An asparagine sits among the hydrophobic side chains of a helical surface on beta-lactamase HcpC, from an unclassified Pseudoalteromonas. Its amide can both donate and accept hydrogen bonds, and a patch of lysines and arginines lies nearby. This surface is the target for a 72-residue minibinder.

Target sequence: MLEQNPELTPETQALIEKAQRGDADAQCNLGLMYINGQGVAQSDEKAVEYYHLAAEQGNALGQCNLGVMYKRGKGVAQSDEKAVKYYQLAAGQGNALGQCNLGVMYERGKGVAQSDESG

Starting binder: DLKLLYKAFKSLGNSEAAKEFLDAFVEFRNSKDKEKAYKKLIELLKKYGSPFFDEDTLKAIERNLERYARSQ

A model of the two together, with the target as the first chain:
């Protein structure tokens, strides 16, 4: 007879355990699972929480994904400036996702120099 | 730019989305029918890309892939 909680794969169980121990890669990956509702109930707020924890530890993917959350205002108040900040941190570590997002921000003049209003 | 995009997909690690992107990207690079392979990449990008790429970046990637497929 199956138990009432959802079946957790060994991979999901291991990831949760690592994230609870403060592993930054695991925290970032768990944040992604909350974005997708994969193995956990979908939640932008929980995703931001875990991305923020990973980003504080210097995890480049967490920094990039947190920037996307700020760019869209999901789980946090929208901010192009904060999005650029986190993209810069990720790109500065060589993260290709951060480089892509940052490059497009510069091309469109968003979140840089605060000169980017209705003009 | 395709090189950076490939590296971006690779940086997603062992996620199911990363695997699908990389498989589709390899097919896009190797396929004689670029239009068919391109459509698959765009579909995956629209379906899975938003956690990793913001809206402006997704549009830029779609436009670049579209141009590449038409030039083949």
């Amino acid at each position: 007879m199956l138990e009432q909680n959802p079946e957790l794969t060994p991979e999901t169980q291991a990831l949760i355990e690592k994230a609870q121990r403060g592993d930054a890669d695991a925290q970032c990956n768990l944040g992604l699972m909350y974005i997708n509702g994969q193995g956990v109930a979908q939640s932008d707020e929980k995703a931001v929480e875990y991305y923020h924890l990973a980003a504080e530890q210097g995890n480049a993917l967490g920094q990039c994904n947190l920037g996307v959350m700020y760019k869209r205002g999901k789980g946090v108040a929208q901010s192009d400036e904060k999005a650029v900040k986190y993209y810069q941190l990720a790109a500065g570590q060589g993260n290709a996702l951060g480089q892509c997002n940052l490059g497009v921000m510069y091309e469109r003049g968003k979140g840089v120099a605060q000169s980017d209003e209705s003009g | 730019d395709l090189k950076l995009l490939y590296k971006a997909f690779k940086s997603l690690g062992n996620s199911e989305a990363a695997k699908e992107f990389l498989d589709a990207f390899v097919e896009f690079r190797n396929s004689k029918d670029k239009e068919k392979a391109y459509k698959k990449l765009i579909e995956l990008l629209k379906k899975y890309g938003s956690p990793f790429f913001d809206e402006d970046t997704l549009k830029a990637i779609e436009r670049n892939l579209e141009r590449y497929a038409r030039s083949q």

That asparagine is the target's N101, and it begins hydrogen-bonded to binder T57 and to the backbone of binder F52 and D54. The binder also lays L4 and A8, on its first helix, against target A96 and its neighbors.

Every structure and effect here comes from comparing computed models, with nothing measured. Each trial makes replacements in the parent sequence, the best binder so far.

## Trial 1: Positions 52, 55 and 63

Once the binder takes F to M at position 52, E to Q at 55 and R to D at 63, the predicted interaction is severely undermined. In the parent, loop residue F52 rests against target L32, N65 and L97, while E55 only grazes target R72 and R63 has no lasting contact. The variant cannot be placed reliably. Losing the aromatic ring is a plausible cause, though it is not tested alone.

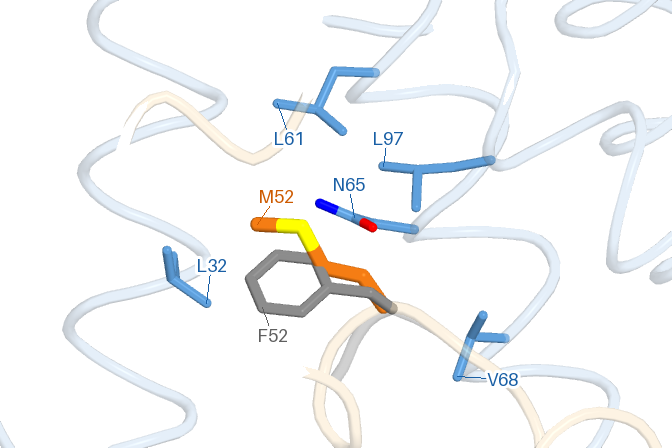
F to M at position 52, with the old side chain gray, the new one orange and target L32, L61, N65, V68 and L97 blue. Throughout, dashed lines are the polar contacts of just the one model drawn; a bond that most other predictions lack is treated as absent in the text.

## Trial 2: Positions 22, 42 and 52

The computed binding verdict on L to S at position 22, I to V at 42 and F to Y at 52 is an improvement. Positions 22 and 42 stay off the interface. Y52 keeps the old packing and the backbone hydrogen bond to target N101, and adds contact with target L61. A ring seems to suit this largely leucine-lined patch, but any of the replacements could contribute. All three carry forward.

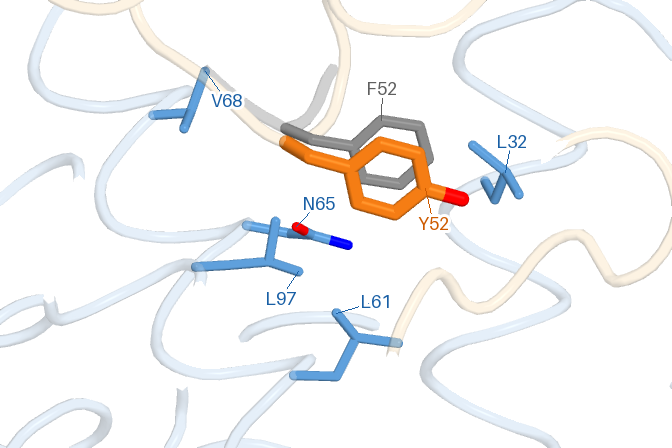
F to Y at position 52, beside target L32, L61, N65, V68 and L97.

## Trial 3: Positions 28, 52 and 54

The mutant with F to L at position 28, Y to F at 52 and D to A at 54 has greatly diminished predicted binding. Position 28 is off the interface, and F52 keeps all the tyrosine's contacts, so reaching target L61 does not require the hydroxyl. A54 still meets target K71 and N101 but loses the hydrogen bond to target Y87. The missing carboxylate is the likeliest explanation.

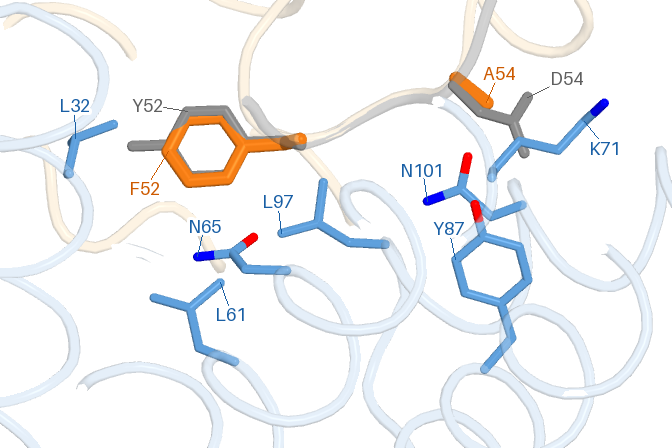
Y to F at position 52 and D to A at 54, with target residues including L61, K71, Y87 and N101.

## Trial 4: Positions 11, 52 and 54

Checked in silico, S to D at position 11, Y to L at 52 and D to E at 54 look like a major downgrade. No dependable bound arrangement emerges. Leucine removes the ring, glutamate may overshoot the aspartate's hydrogen bond to target Y87, and D11 brings charge to a spot that skims target L61 and L97. These possible costs cannot be separated.

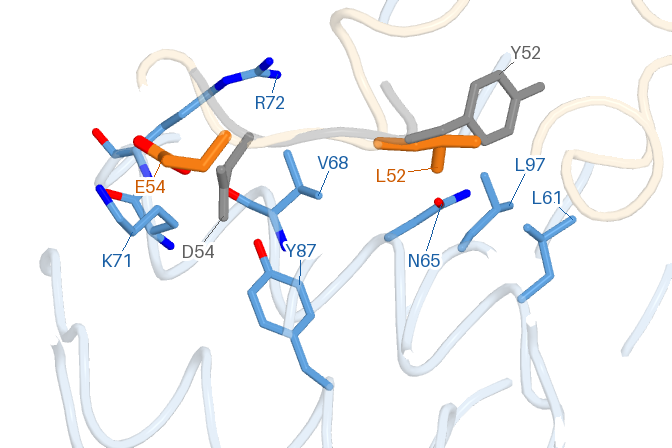
Y to L at position 52 and D to E at 54, laid onto the parent's pose near target L61, K71, Y87 and L97.

## Trial 5: Positions 5, 12 and 70

With L to I at position 5, L to M at 12 and R to K at 70, the modelled interaction is strengthened. Positions 5 and 70 have no steady target partner before or after, and M12 only brushes target L97, where L12 was packed against it. The contacts do not explain the gain. This variant becomes the parent sequence.

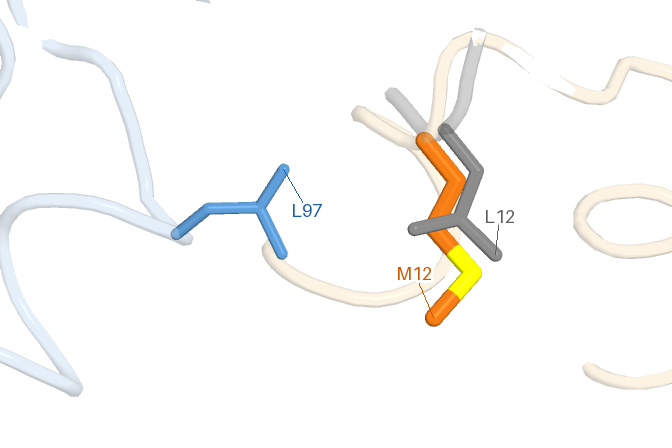
L to M at position 12, beside target L97.

## Trial 6: Positions 8, 12 and 56

For A to I at position 8, M to E at 12 and D to Y at 56, the verdict is far worse predicted binding. The parent's D56 forms salt bridges with target K71, R108 and K110, which neutral tyrosine cannot do. Isoleucine may also crowd target A96 and L97, where the small A8 fits. The variant's placement is too uncertain to confirm either idea.

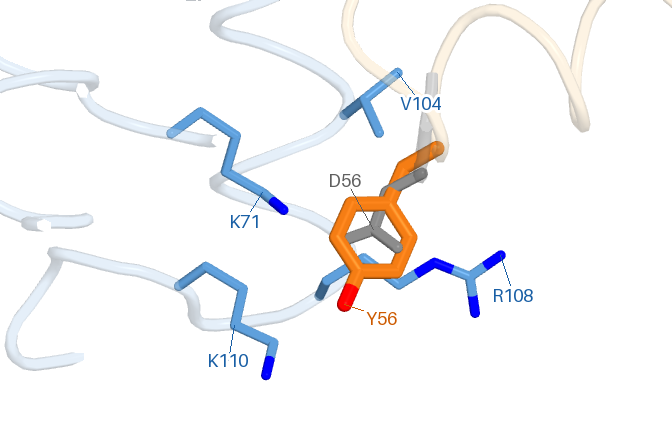
D to Y at position 56, near target K71, V104, R108 and K110.

## Trial 7: Positions 4, 13 and 57

A mutant carrying L to N at position 4, G to W at 13 and T to H at 57 shows sharply diminished binding in the model, with no convincing docked position. Polar asparagine probably weakens L4's packing against target A96, Q99 and C100. Histidine may not fit where T57 nestles among target C100, N101 and V104, and tryptophan adds bulk near target L61.

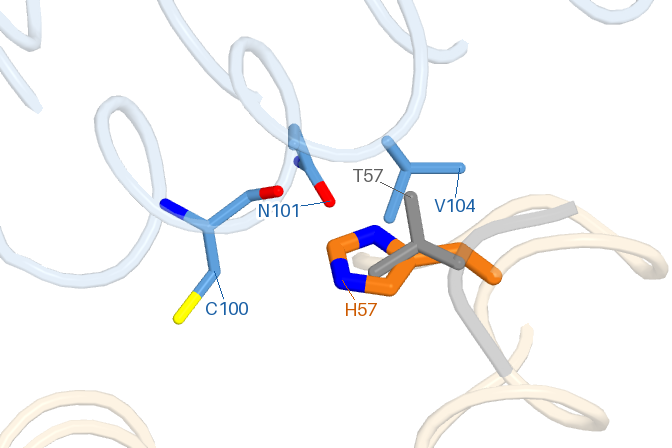
T to H at position 57, beside target C100, N101 and V104.

## Trial 8: Positions 4, 11 and 51

In silico, L to R at position 4, S to M at 11 and P to L at 51 amount to a steep downgrade. All three original residues touch the target: L4 around A96, S11 at L97 and P51 at L32. Added charge or bulk could disturb these mostly nonpolar contacts, but the variant yields no trustworthy complex to inspect.

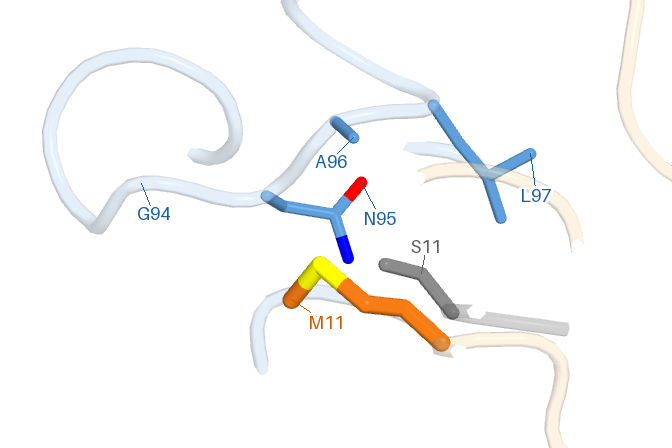
S to M at position 11, near target G94, N95, A96 and L97.

## Trial 9: Positions 7, 50 and 58

After K to R at position 7, S to A at 50 and L to S at 58, the predicted interaction is roughly preserved. R7 settles more closely against target A96. A50 loses the side-chain hydrogen bond to target R72 but keeps the backbone one. Position 58 gives up a glancing touch on that arginine, and binder F53 leaves target C100. These shifts may be minor or may cancel, and the parent sequence stays.

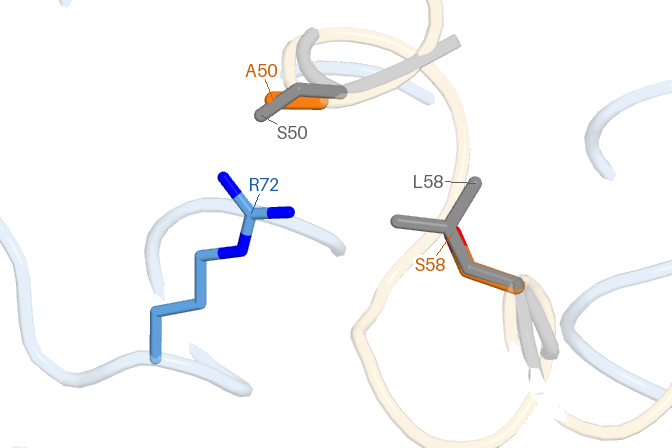
S to A at position 50 and L to S at 58, with target R72.

## Trial 10: Positions 52, 55 and 57

The modelled verdict on Y to R at position 52, E to L at 55 and T to S at 57 is much worse binding. The binder finds no reliable seat. Arginine brings charge to the target's leucine patch, leucine cannot keep E55's salt bridge to target R72, and serine lacks the methyl group that probably helps T57 pack. Each could matter.

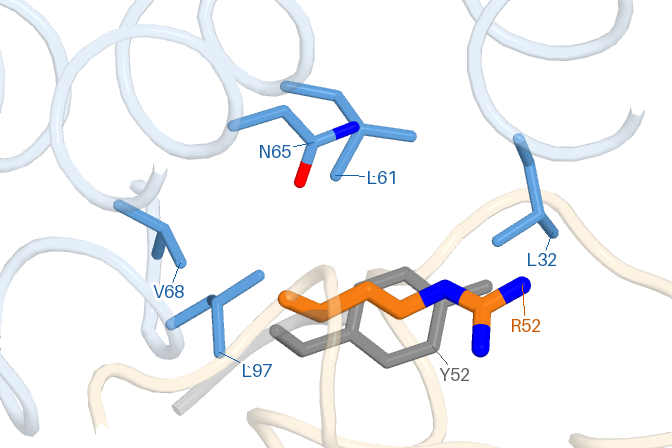
Y to R at position 52, beside target L32, L61, N65, V68 and L97.

## Trial 11: Position 26

The mutant with V to I at position 26 leaves predicted binding about the same. Neither side chain, on the binder's second helix, makes lasting contact with the target. The extra carbon appears tolerated, but it is not carried forward.

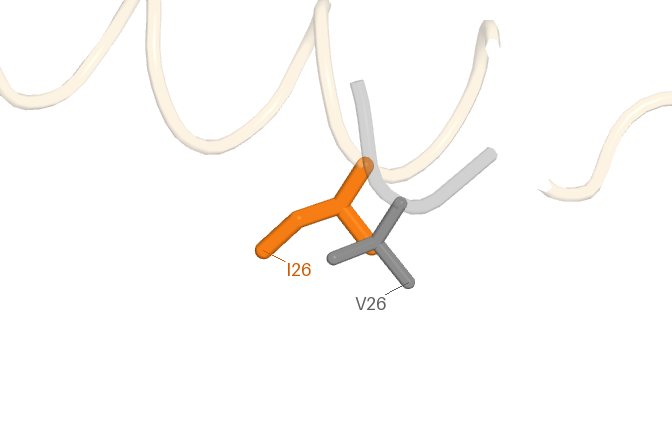
V to I at position 26, with no target residue close enough to draw.

## Trial 12: Positions 4, 8 and 11

Checked computationally, L to M at position 4, A to Y at 8 and S to F at 11 look like a large downgrade. M4 retains only target A96, Y8 retains only target L97, and F11 has no steady partner. Elsewhere, binder E55 gains packing against target R72, but S50 loses its side-chain bond there and T57 stops packing against target N101. The larger side chains appear to keep the first helix from seating closely.

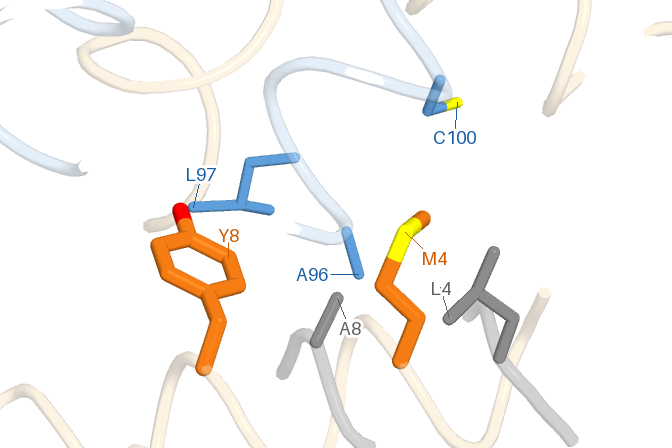
A to Y at position 8 and L to M at 4, with the old binder laid onto the new pose by target A96, L97 and C100.

## Trial 13: Positions 8, 50 and 51

Once A to S at position 8, S to K at 50 and P to M at 51 are made, the computed interaction is badly undermined. S8 keeps the alanine's contacts. K50 keeps the backbone bond to target R72 but lays a positive side chain against it. M51 leaves target L32 for faint contacts with I35, N36 and N65, while binder Y52 loses target N65. Charge repulsion and a loop no longer stiffened by proline are both plausible causes.

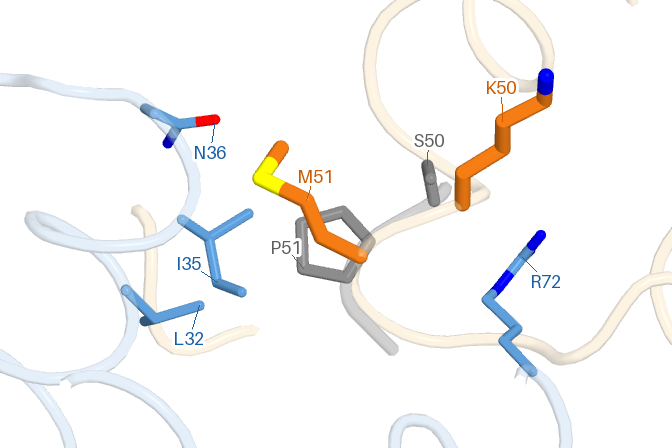
P to M at position 51 and S to K at 50, near target L32, I35, N36 and R72.

## Trial 14: Positions 7, 54 and 57

The verdict for K to V at position 7, D to Y at 54 and T to S at 57 is a large drop in predicted binding, with no well-defined complex. K7 scarcely reaches target A96, so suspicion falls on the others. Tyrosine is probably too bulky for the aspartate's place by target K71 and Y87, and serine offers target C100 and V104 less surface.

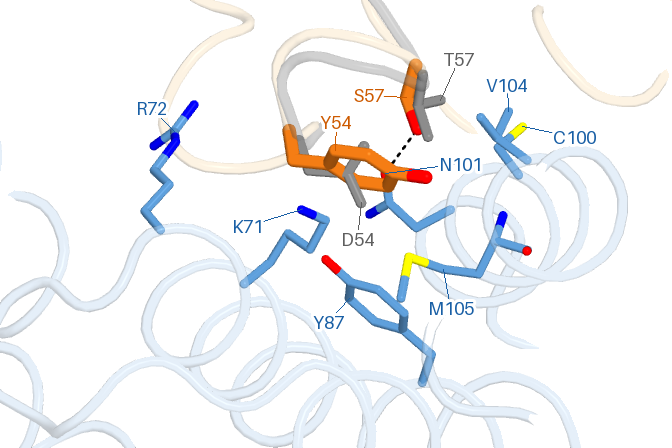
D to Y at position 54 and T to S at 57, with target residues including K71, Y87, C100, N101 and V104.

## Trial 15: Positions 7, 53 and 60

In the mutant with K to V at position 7, F to Q at 53 and A to M at 60, expected binding is greatly diminished. The parent's F53 covers target L97 and C100, whereas K7 and A60 only skim the surface. Trading that ring for a polar amide is the leading suspect, although the variant's position is unresolved.

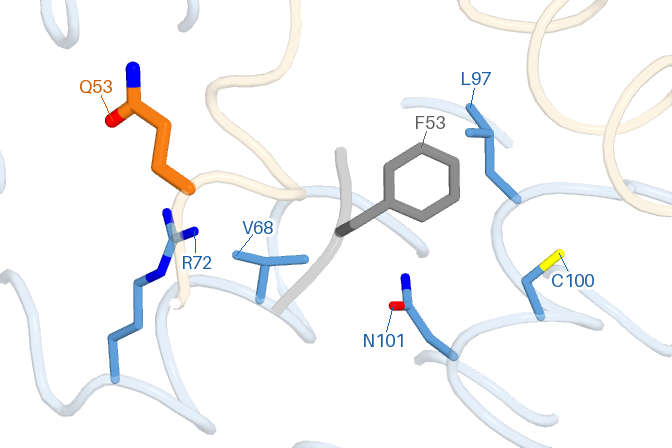
F to Q at position 53, laid onto the parent's pose near target V68, R72, L97, C100 and N101.

## Trial 16: Position 21

Tested in silico, F to L at position 21 looks like an upgrade. Neither residue, on the second helix, has a steady target contact, and the only interface change is that binder S50 loses its side-chain hydrogen bond to target R72. This lone replacement earns the credit, but the contacts do not say why; the binder's own packing may shift. L21 joins the parent sequence.

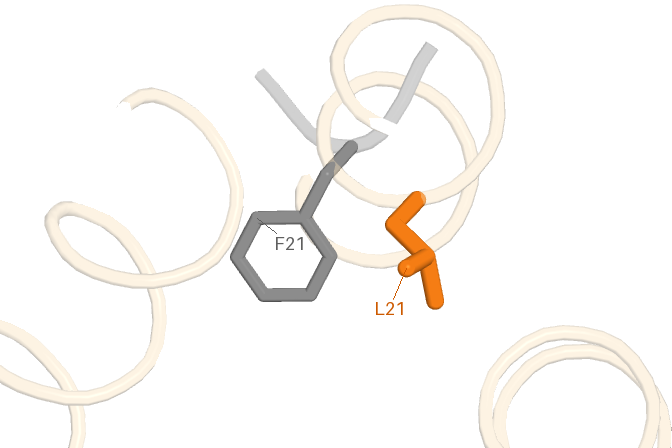
F to L at position 21, with no target residue near enough to show.

## Trial 17: Positions 14, 54 and 56

With N to L at position 14, D to S at 54 and D to W at 56, the predicted interaction is weakened. L14 loses the asparagine's contact with target L32, S54 loses the bond to target Y87, and binder Y52 slips off target N65. W56 spreads across target K71, V104, M105, R108 and K110 but forms no salt bridges. Broader packing apparently fails to repay the combined losses.

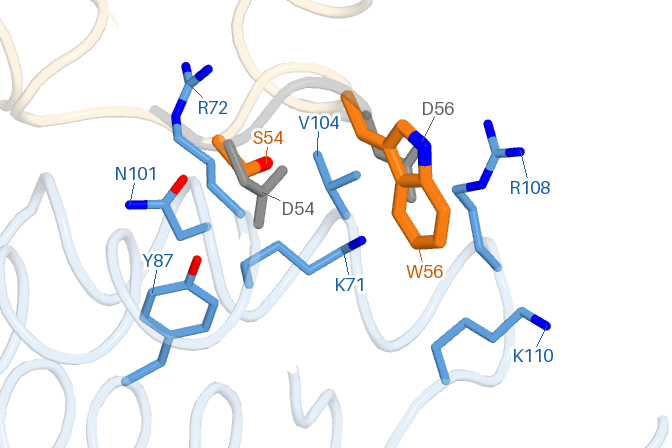
D to W at position 56 and D to S at 54, with target residues including K71, Y87, V104, R108 and K110.

## Trial 18: Positions 13, 50 and 54

The computed verdict on G to W at position 13, S to D at 50 and D to M at 54 is far worse binding, with no credible placement. An aspartate near target R72 might seem attractive, but its effect is masked here. Methionine cannot reproduce D54's hydrogen bond to target Y87, and tryptophan may strain the loop that held glycine.

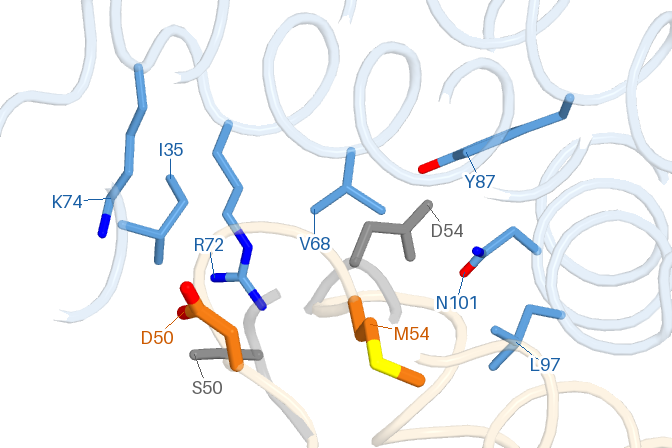
D to M at position 54 and S to D at 50, laid onto the parent's pose near target R72, Y87 and N101.

## The resulting design

The best design is the parent sequence from trial 16: DLKLIYKAFKSMGNSEAAKELSDAFVEFRNSKDKEKAYKKLVELLKKYGSPYFDEDTLKAIERNLERYAKSQ

It carries I5, M12, L21, S22, V42, Y52 and K70. Its interface is confidently modelled, and its predicted binding is far better than the starting design's.

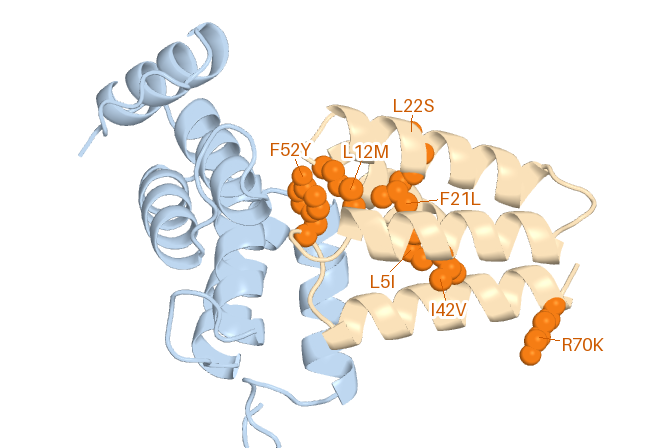
The final complex, with the target pale blue, the binder pale orange and side chains that differ from the start as orange spheres.

## What this target wants

The predictions favor a binder built around the stretch from position 50 to 57, although most replacements came in groups, so individual roles are inferred. Aromatic rings at 52 and 53 cover the hydrophobic surface around target L97, with proline at 51 against target L32. The loop's backbone bonds to target R72 and N101, while the S50 hydroxyl seems dispensable. Aspartate at 54 reaches target Y87, and every variant replacing it fares worse. Aspartate at 56 pairs with target K71 and K110, and threonine at 57 both packs against and bonds to target N101.

On the binder's first helix, the models favor leucine at 4 and small residues at 8 and 11. Positions off the interface, such as 21, are also worth exploring. The predictions argue against crowding that first helix, putting charged or strongly polar side chains in place of the hydrophobic anchors, and trading away either interface aspartate, even for more packing.